Interviewer: The target is a DUF2087 domain-containing protein from Chloroflexota.

Target sequence: MSVISRDEFSRRFLSLVLNQTLLPKKRTDLHLLLYSATLSLQPETSYSEKEINEQLQTWCLTFGKNMGLDYVSLRRALVDEGFLHRDSSGNQYTLDLTPFSDQFDPEIRSLDLPQLLKEAIEVKERRKQEYLNRSKGNP

Starting binder: SPRERFVRELLPALRDLLEGKIDAFEARSRGHEAFRKYGASEPLARAYRAFLDIVRKVRRAQQ

Structure prediction before any mutation:
């Protein structure tokens, strides 16, 4: 119903990337994850397959580890769900976000996802160490 | 209405897909072209996503 805000997107994105071991089955979660993979791309811009693959491989290496996601599978999902459109020649891809404009606040596109993830991991690790240190002192 | 004309234009693509005359790639291409033709607007977006869901389900059933 309401547009997903920048803050809501950040929380849900981190939850998916840190906790999911498979592509989400829930459509809204899948679209949120796929939308995140488009942040490095420009709308209405044509990309070669090589250019798309490079961008998606970077995303997979940074965020896709827990899901075991490879860039071919990610590209296929983006095409199947309507984010990317491959031309009839087979080697050019265009990003069209308008089918999803009712779901995502444009301010989401300003997020620095690698930094967001880095900070979340640092907080989680700090809390784990604090817990372990407390447990050692009181076995 | 533009939404009604859009939906009506999607039906031949779904028919052709089910009959095996076109594949999912061509069905998506036709659907996207129609979506852009009728204004690429928020009222059409939900119908367009529903169309893509159908195309995906048909493709998986045909594999």

Designer: Every structure and binding outcome here is computed, not measured.

Interviewer: Round one is R49M. On binder helix 3, R49 hydrogen-bonds to the target's P99 backbone, lies against F100 and Q103, and salt-bridges D102. Stronger or weaker?

Designer: Much weaker, by prediction, with no reliable binding pose. Methionine is long but has no charge or hydrogen-bond donor, which probably costs both polar links.

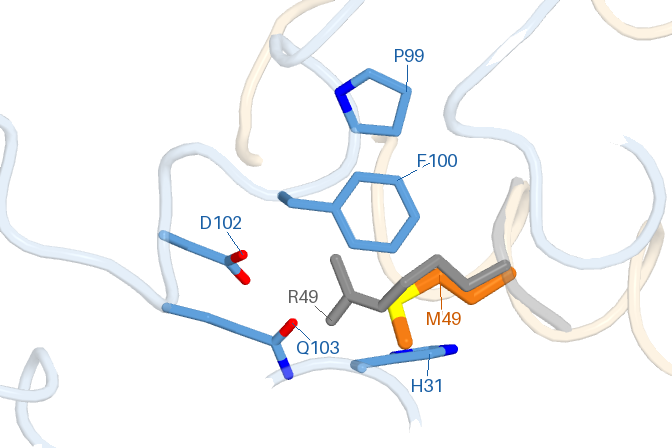
R49M overlaid on the earlier pose near P99 and D102, with the old side chain gray, the new orange and target residues blue. Only one of the repeated predictions is pictured each time, with dashes for its possible hydrogen bonds; the text goes by what most predictions agree on, which may be fewer bonds.

Interviewer: R36, on binder helix 2, salt-bridges the target's E44 and D96. How does R36E change affinity?

Designer: Predicted affinity falls sharply, and the placement becomes uncertain. An acid facing two acids likely turns attraction into repulsion.

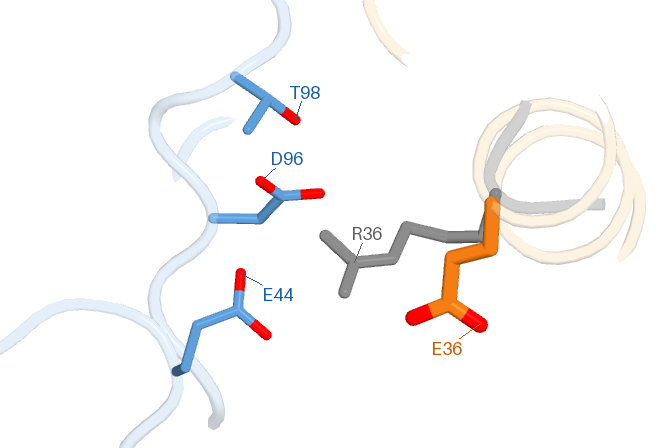
R36E overlaid on the earlier pose beside target E44 and D96.

Interviewer: A45, on helix 3, rests against the target's P99. Your verdict on A45S?

Designer: Favourable: modelled binding rises, making this the current lead. Serine keeps the P99 contact, and binder A40 now meets target T98. A subtle shift in seating may explain it, since no new hydrogen bond appears.

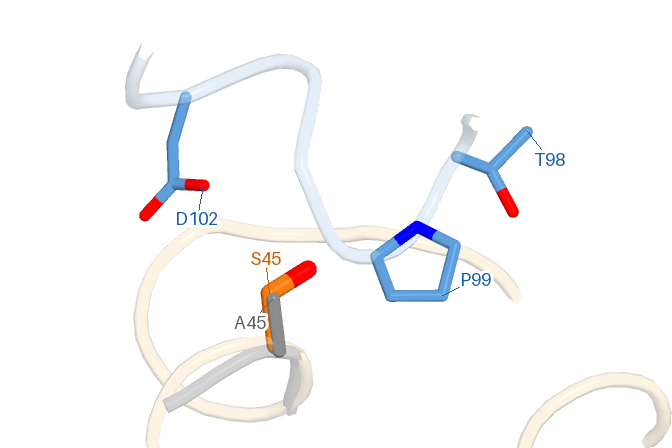
A45S with target T98, P99 and D102.

Interviewer: Next is R36M+R56Y. R36 pairs with those two acids, while R56, on helix 3, bridges target E81 near the positive R27. Does the target get a stronger partner than the current lead?

Designer: No, a far weaker one is predicted, without a dependable pose. Both mutations remove charges that face acids, and either could be responsible.

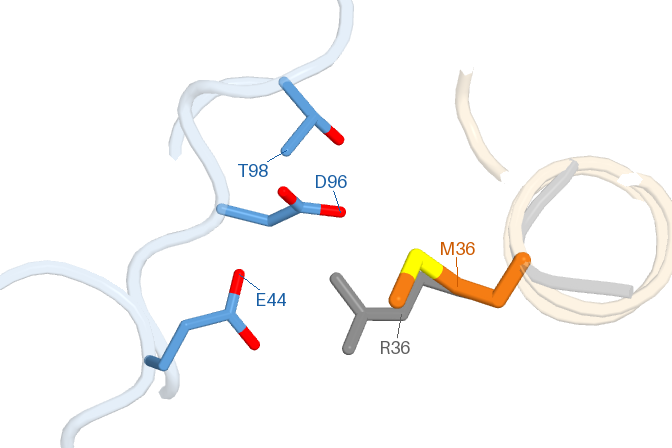
R36M overlaid on the earlier pose beside target E44 and D96.

Interviewer: R28, on helix 2, bridges target D80, and R56 bridges E81. Can I order R28N+R56E without losing binding?

Designer: No, expected binding drops steeply, and no convincing complex forms. Asparagine cannot make a salt bridge, and glutamate might suit R27 but would repel E81. Their effects can't be separated.

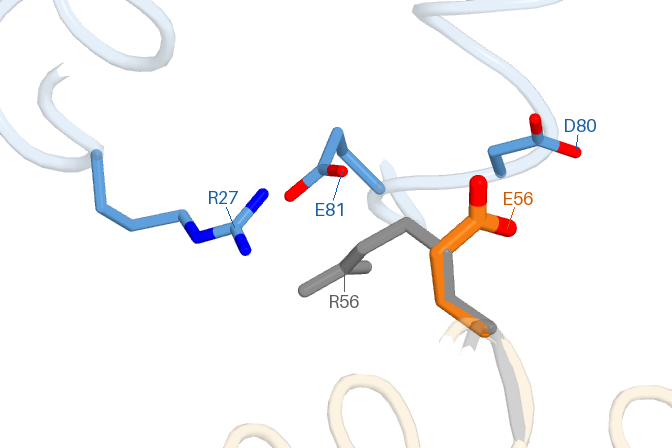
R56E overlaid on the earlier pose among target R27, D80 and E81.

Interviewer: Loop residue A40 touches target T98, and R59, on helix 3, bridges D80. Is A40F+R59E stronger or weaker?

Designer: Far weaker in the prediction, with no settled pose. The ring may crowd T98, the new acid may repel D80, or both.

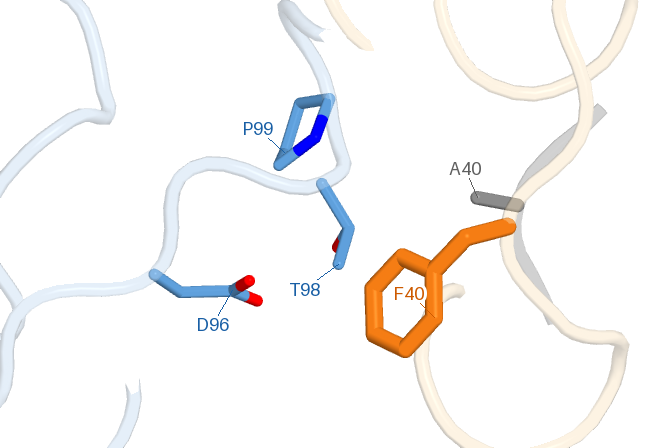
A40F overlaid on the earlier pose near target T98 and P99.

Interviewer: On helix 3, L44 has no consistent target contact, and R46 only grazes the target's M1. What does L44I+R46K do to affinity?

Designer: It raises predicted affinity greatly and becomes the current lead. I44 still has no regular contact, and K46 just brushes target D102. The contacts don't explain the gain or show which mutation supplies it.

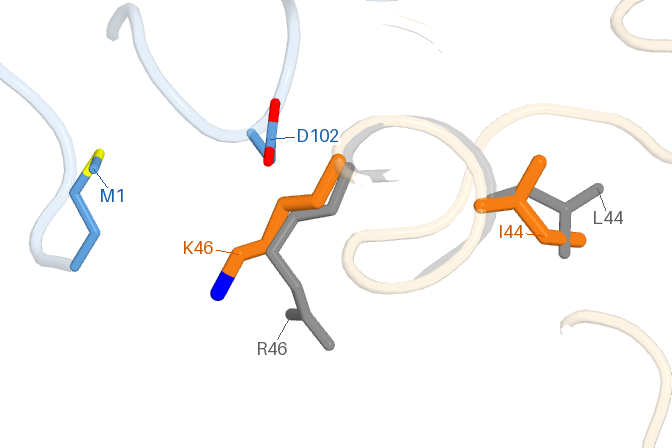
L44I+R46K with target M1 and D102.

Interviewer: R49 holds the target's P99 backbone and D102, while L52, on the same helix, skims D80, E81 and G82. How would you judge R49K+L52V?

Designer: Strongly unfavourable in the model, which finds no trustworthy pose. Lysine keeps the charge but may not reproduce arginine's several simultaneous contacts. Valine, less suited to helices, could also contribute.

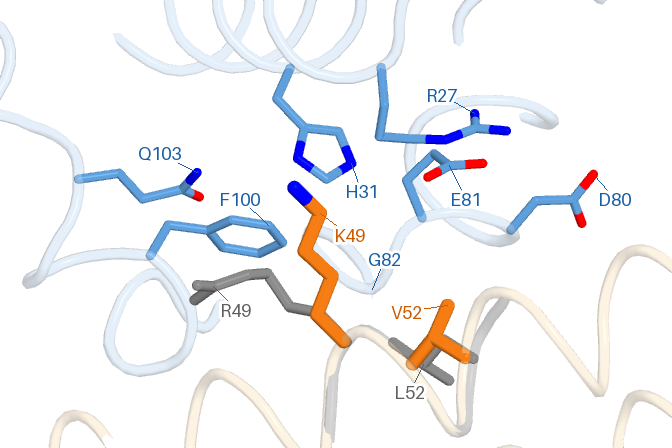
R49K+L52V overlaid on the earlier pose near target E81, F100 and Q103.

Interviewer: F35, on helix 2, sits against target T98 and P99, and L52 lightly touches D80 through G82. Does F35Y+L52N make a stronger partner?

Designer: No, a much weaker one is computed, with its placement unresolved. Both mutations add polar groups to hydrophobic positions, which may disturb packing.

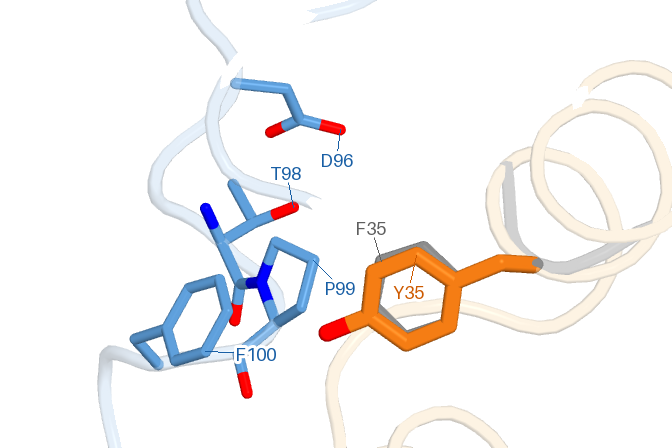
F35Y overlaid on the earlier pose beside target T98 and P99.

Interviewer: Y48, on helix 3, leans on target P99, and R59 pairs with D80. Is Y48H+R59I a safe order?

Designer: No, binding is predicted to fall heavily, leaving no credible pose. Histidine offers proline a smaller ring and isoleucine forfeits the salt bridge, so either might matter.

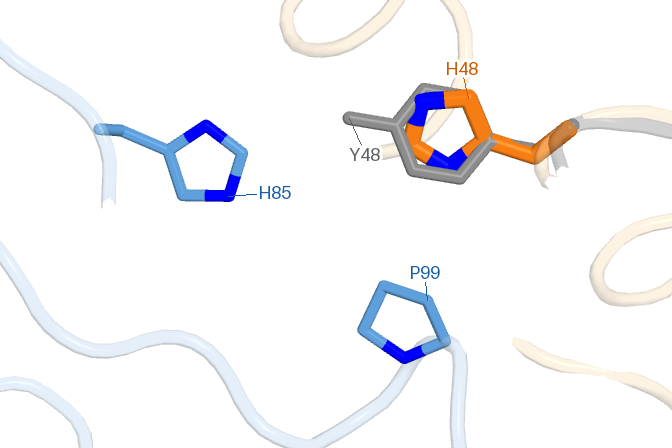
Y48H overlaid on the earlier pose near target H85 and P99.

Interviewer: F35 and Y48 both contact the target's P99, and F35 also meets T98. Stronger or weaker with F35R+Y48L?

Designer: Much weaker, as modelled, and the docking is uncertain. Aromatic rings pack well against proline, so losing both plausibly undoes this patch.

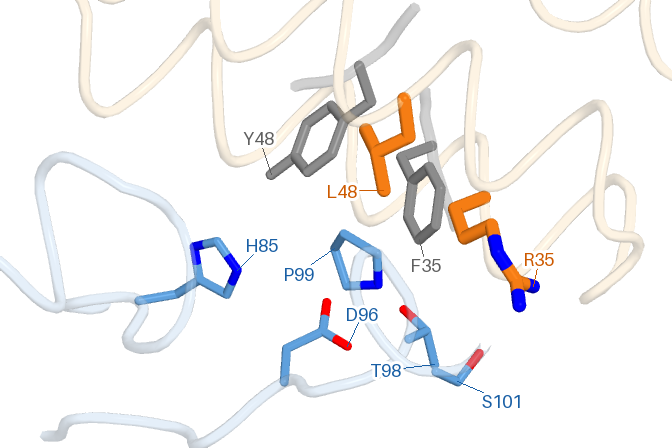
F35R+Y48L with target H85, T98 and P99.

Interviewer: R56 has the target's E81 as a partner and R27 as a like-charged neighbour. How does R56Q affect affinity?

Designer: It lowers predicted affinity sharply, with no reliable pose. This mutation stands alone, suggesting that the E81 bridge outweighs any repulsion from R27. That also fits the tyrosine and glutamate variants.

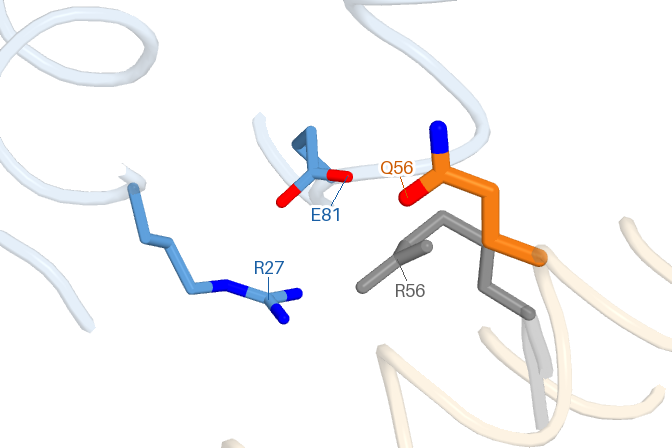
R56Q with target R27 and E81.

Interviewer: E42, on helix 3, lies near the target's D102, acid beside acid. Your verdict on E42D?

Designer: Unfavourable: computed binding goes down. Aspartate still sits near D102, so shortening the side chain apparently doesn't relieve the repulsion. The contacts don't show why it is worse.

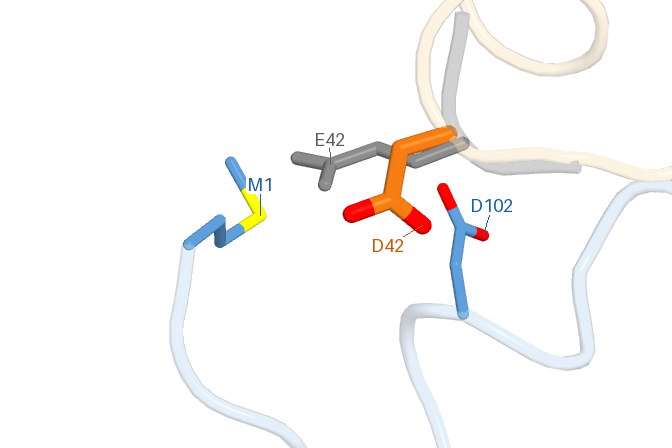
E42D with target M1 and D102.

Interviewer: E42 faces that same acid, and D53, along the helix, salt-bridges target R27 in the current lead. Does E42S+D53N give a stronger partner?

Designer: Yes, a stronger one is predicted, and it becomes the current lead. S42 hydrogen-bonds to D102, while N53 rests against R27 without the salt bridge. Binder R56 now touches target D80, and binder R59 nears the like-charged R76. Trading repulsion for a hydrogen bond is a plausible reason, though neither mutation is isolated.

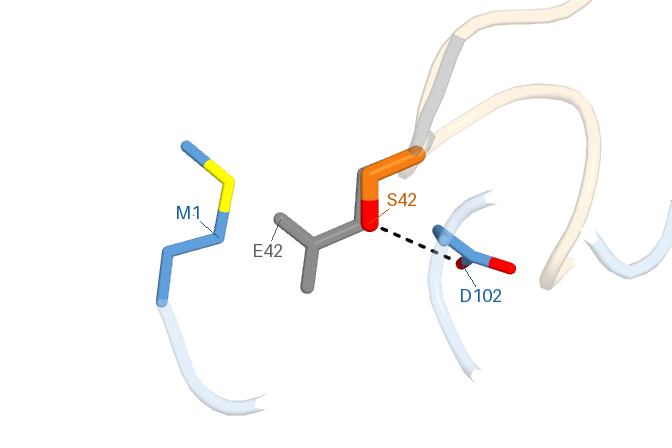
E42S with target M1 and D102.

Interviewer: S45 touches target P99, and R49 engages P99, F100, D102 and Q103. Can I order S45K+R49Y and keep binding?

Designer: No, a large loss is expected, with no convincing pose. Lysine may be too long beside P99, and tyrosine cannot salt-bridge D102.

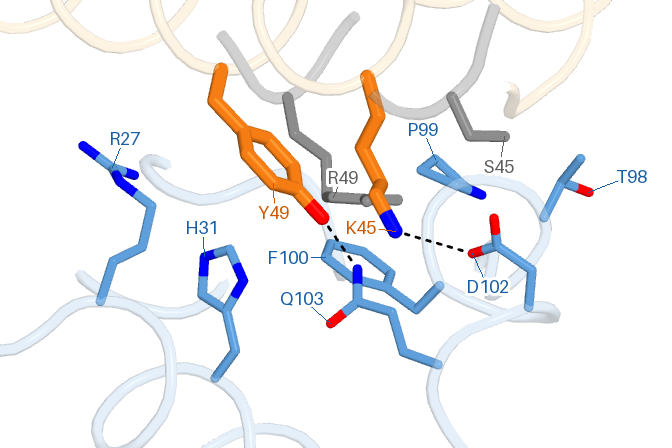
S45K+R49Y with target P99, F100, D102 and Q103.

Interviewer: F35 covers target T98 and P99, and R49 bridges D102. Is F35L+R49D stronger or weaker?

Designer: Far weaker by prediction, again without a dependable pose. Leucine gives up the ring, and aspartate would face another acid. The latter fits the losses with every R49 replacement, though leucine may share the blame.

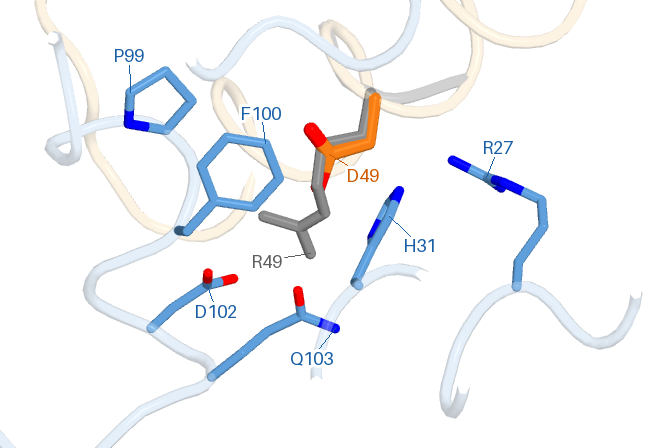
R49D overlaid on the earlier pose near target P99, D102 and Q103.

Interviewer: Which design comes out best overall?

Designer: The one carrying E42S+L44I+A45S+R46K+D53N. Its predicted binding is far better than the starting binder's, and its interface is modelled with confidence.

Final binder: SPRERFVRELLPALRDLLEGKIDAFEARSRGHEAFRKYGASSPISKAYRAFLNIVRKVRRAQQ

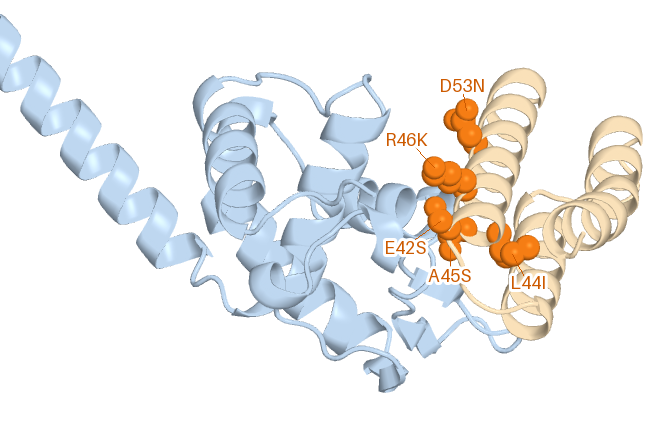
The final complex, with the target pale blue, the binder pale orange and the changed side chains as orange spheres.

Interviewer: What does this target want from a binder?

Designer: The predictions favour arginines facing its acids. Single mutations support binder R36 at target D96, R56 at E81, and R49 at D102 and the P99 backbone. Binder R28 and R59 both bridge D80, but change only alongside other mutations, so their importance is less certain.

They also favour keeping the binder's aromatic F35 and Y48 around target P99, again on evidence from paired mutations. Binder F25 lies against target R86 through S88, and H32 hydrogen-bonds to H85 and D96, though neither is varied.

Small residues appear to suit binder positions 40 and 45, and a neutral hydrogen-bond donor suits 42. Keep I44 with K46, and N53 with S42, since their predicted gains come in pairs. Avoid removing the interface arginines, placing acids opposite the target's acids, or adding bulk beside its T98 and P99.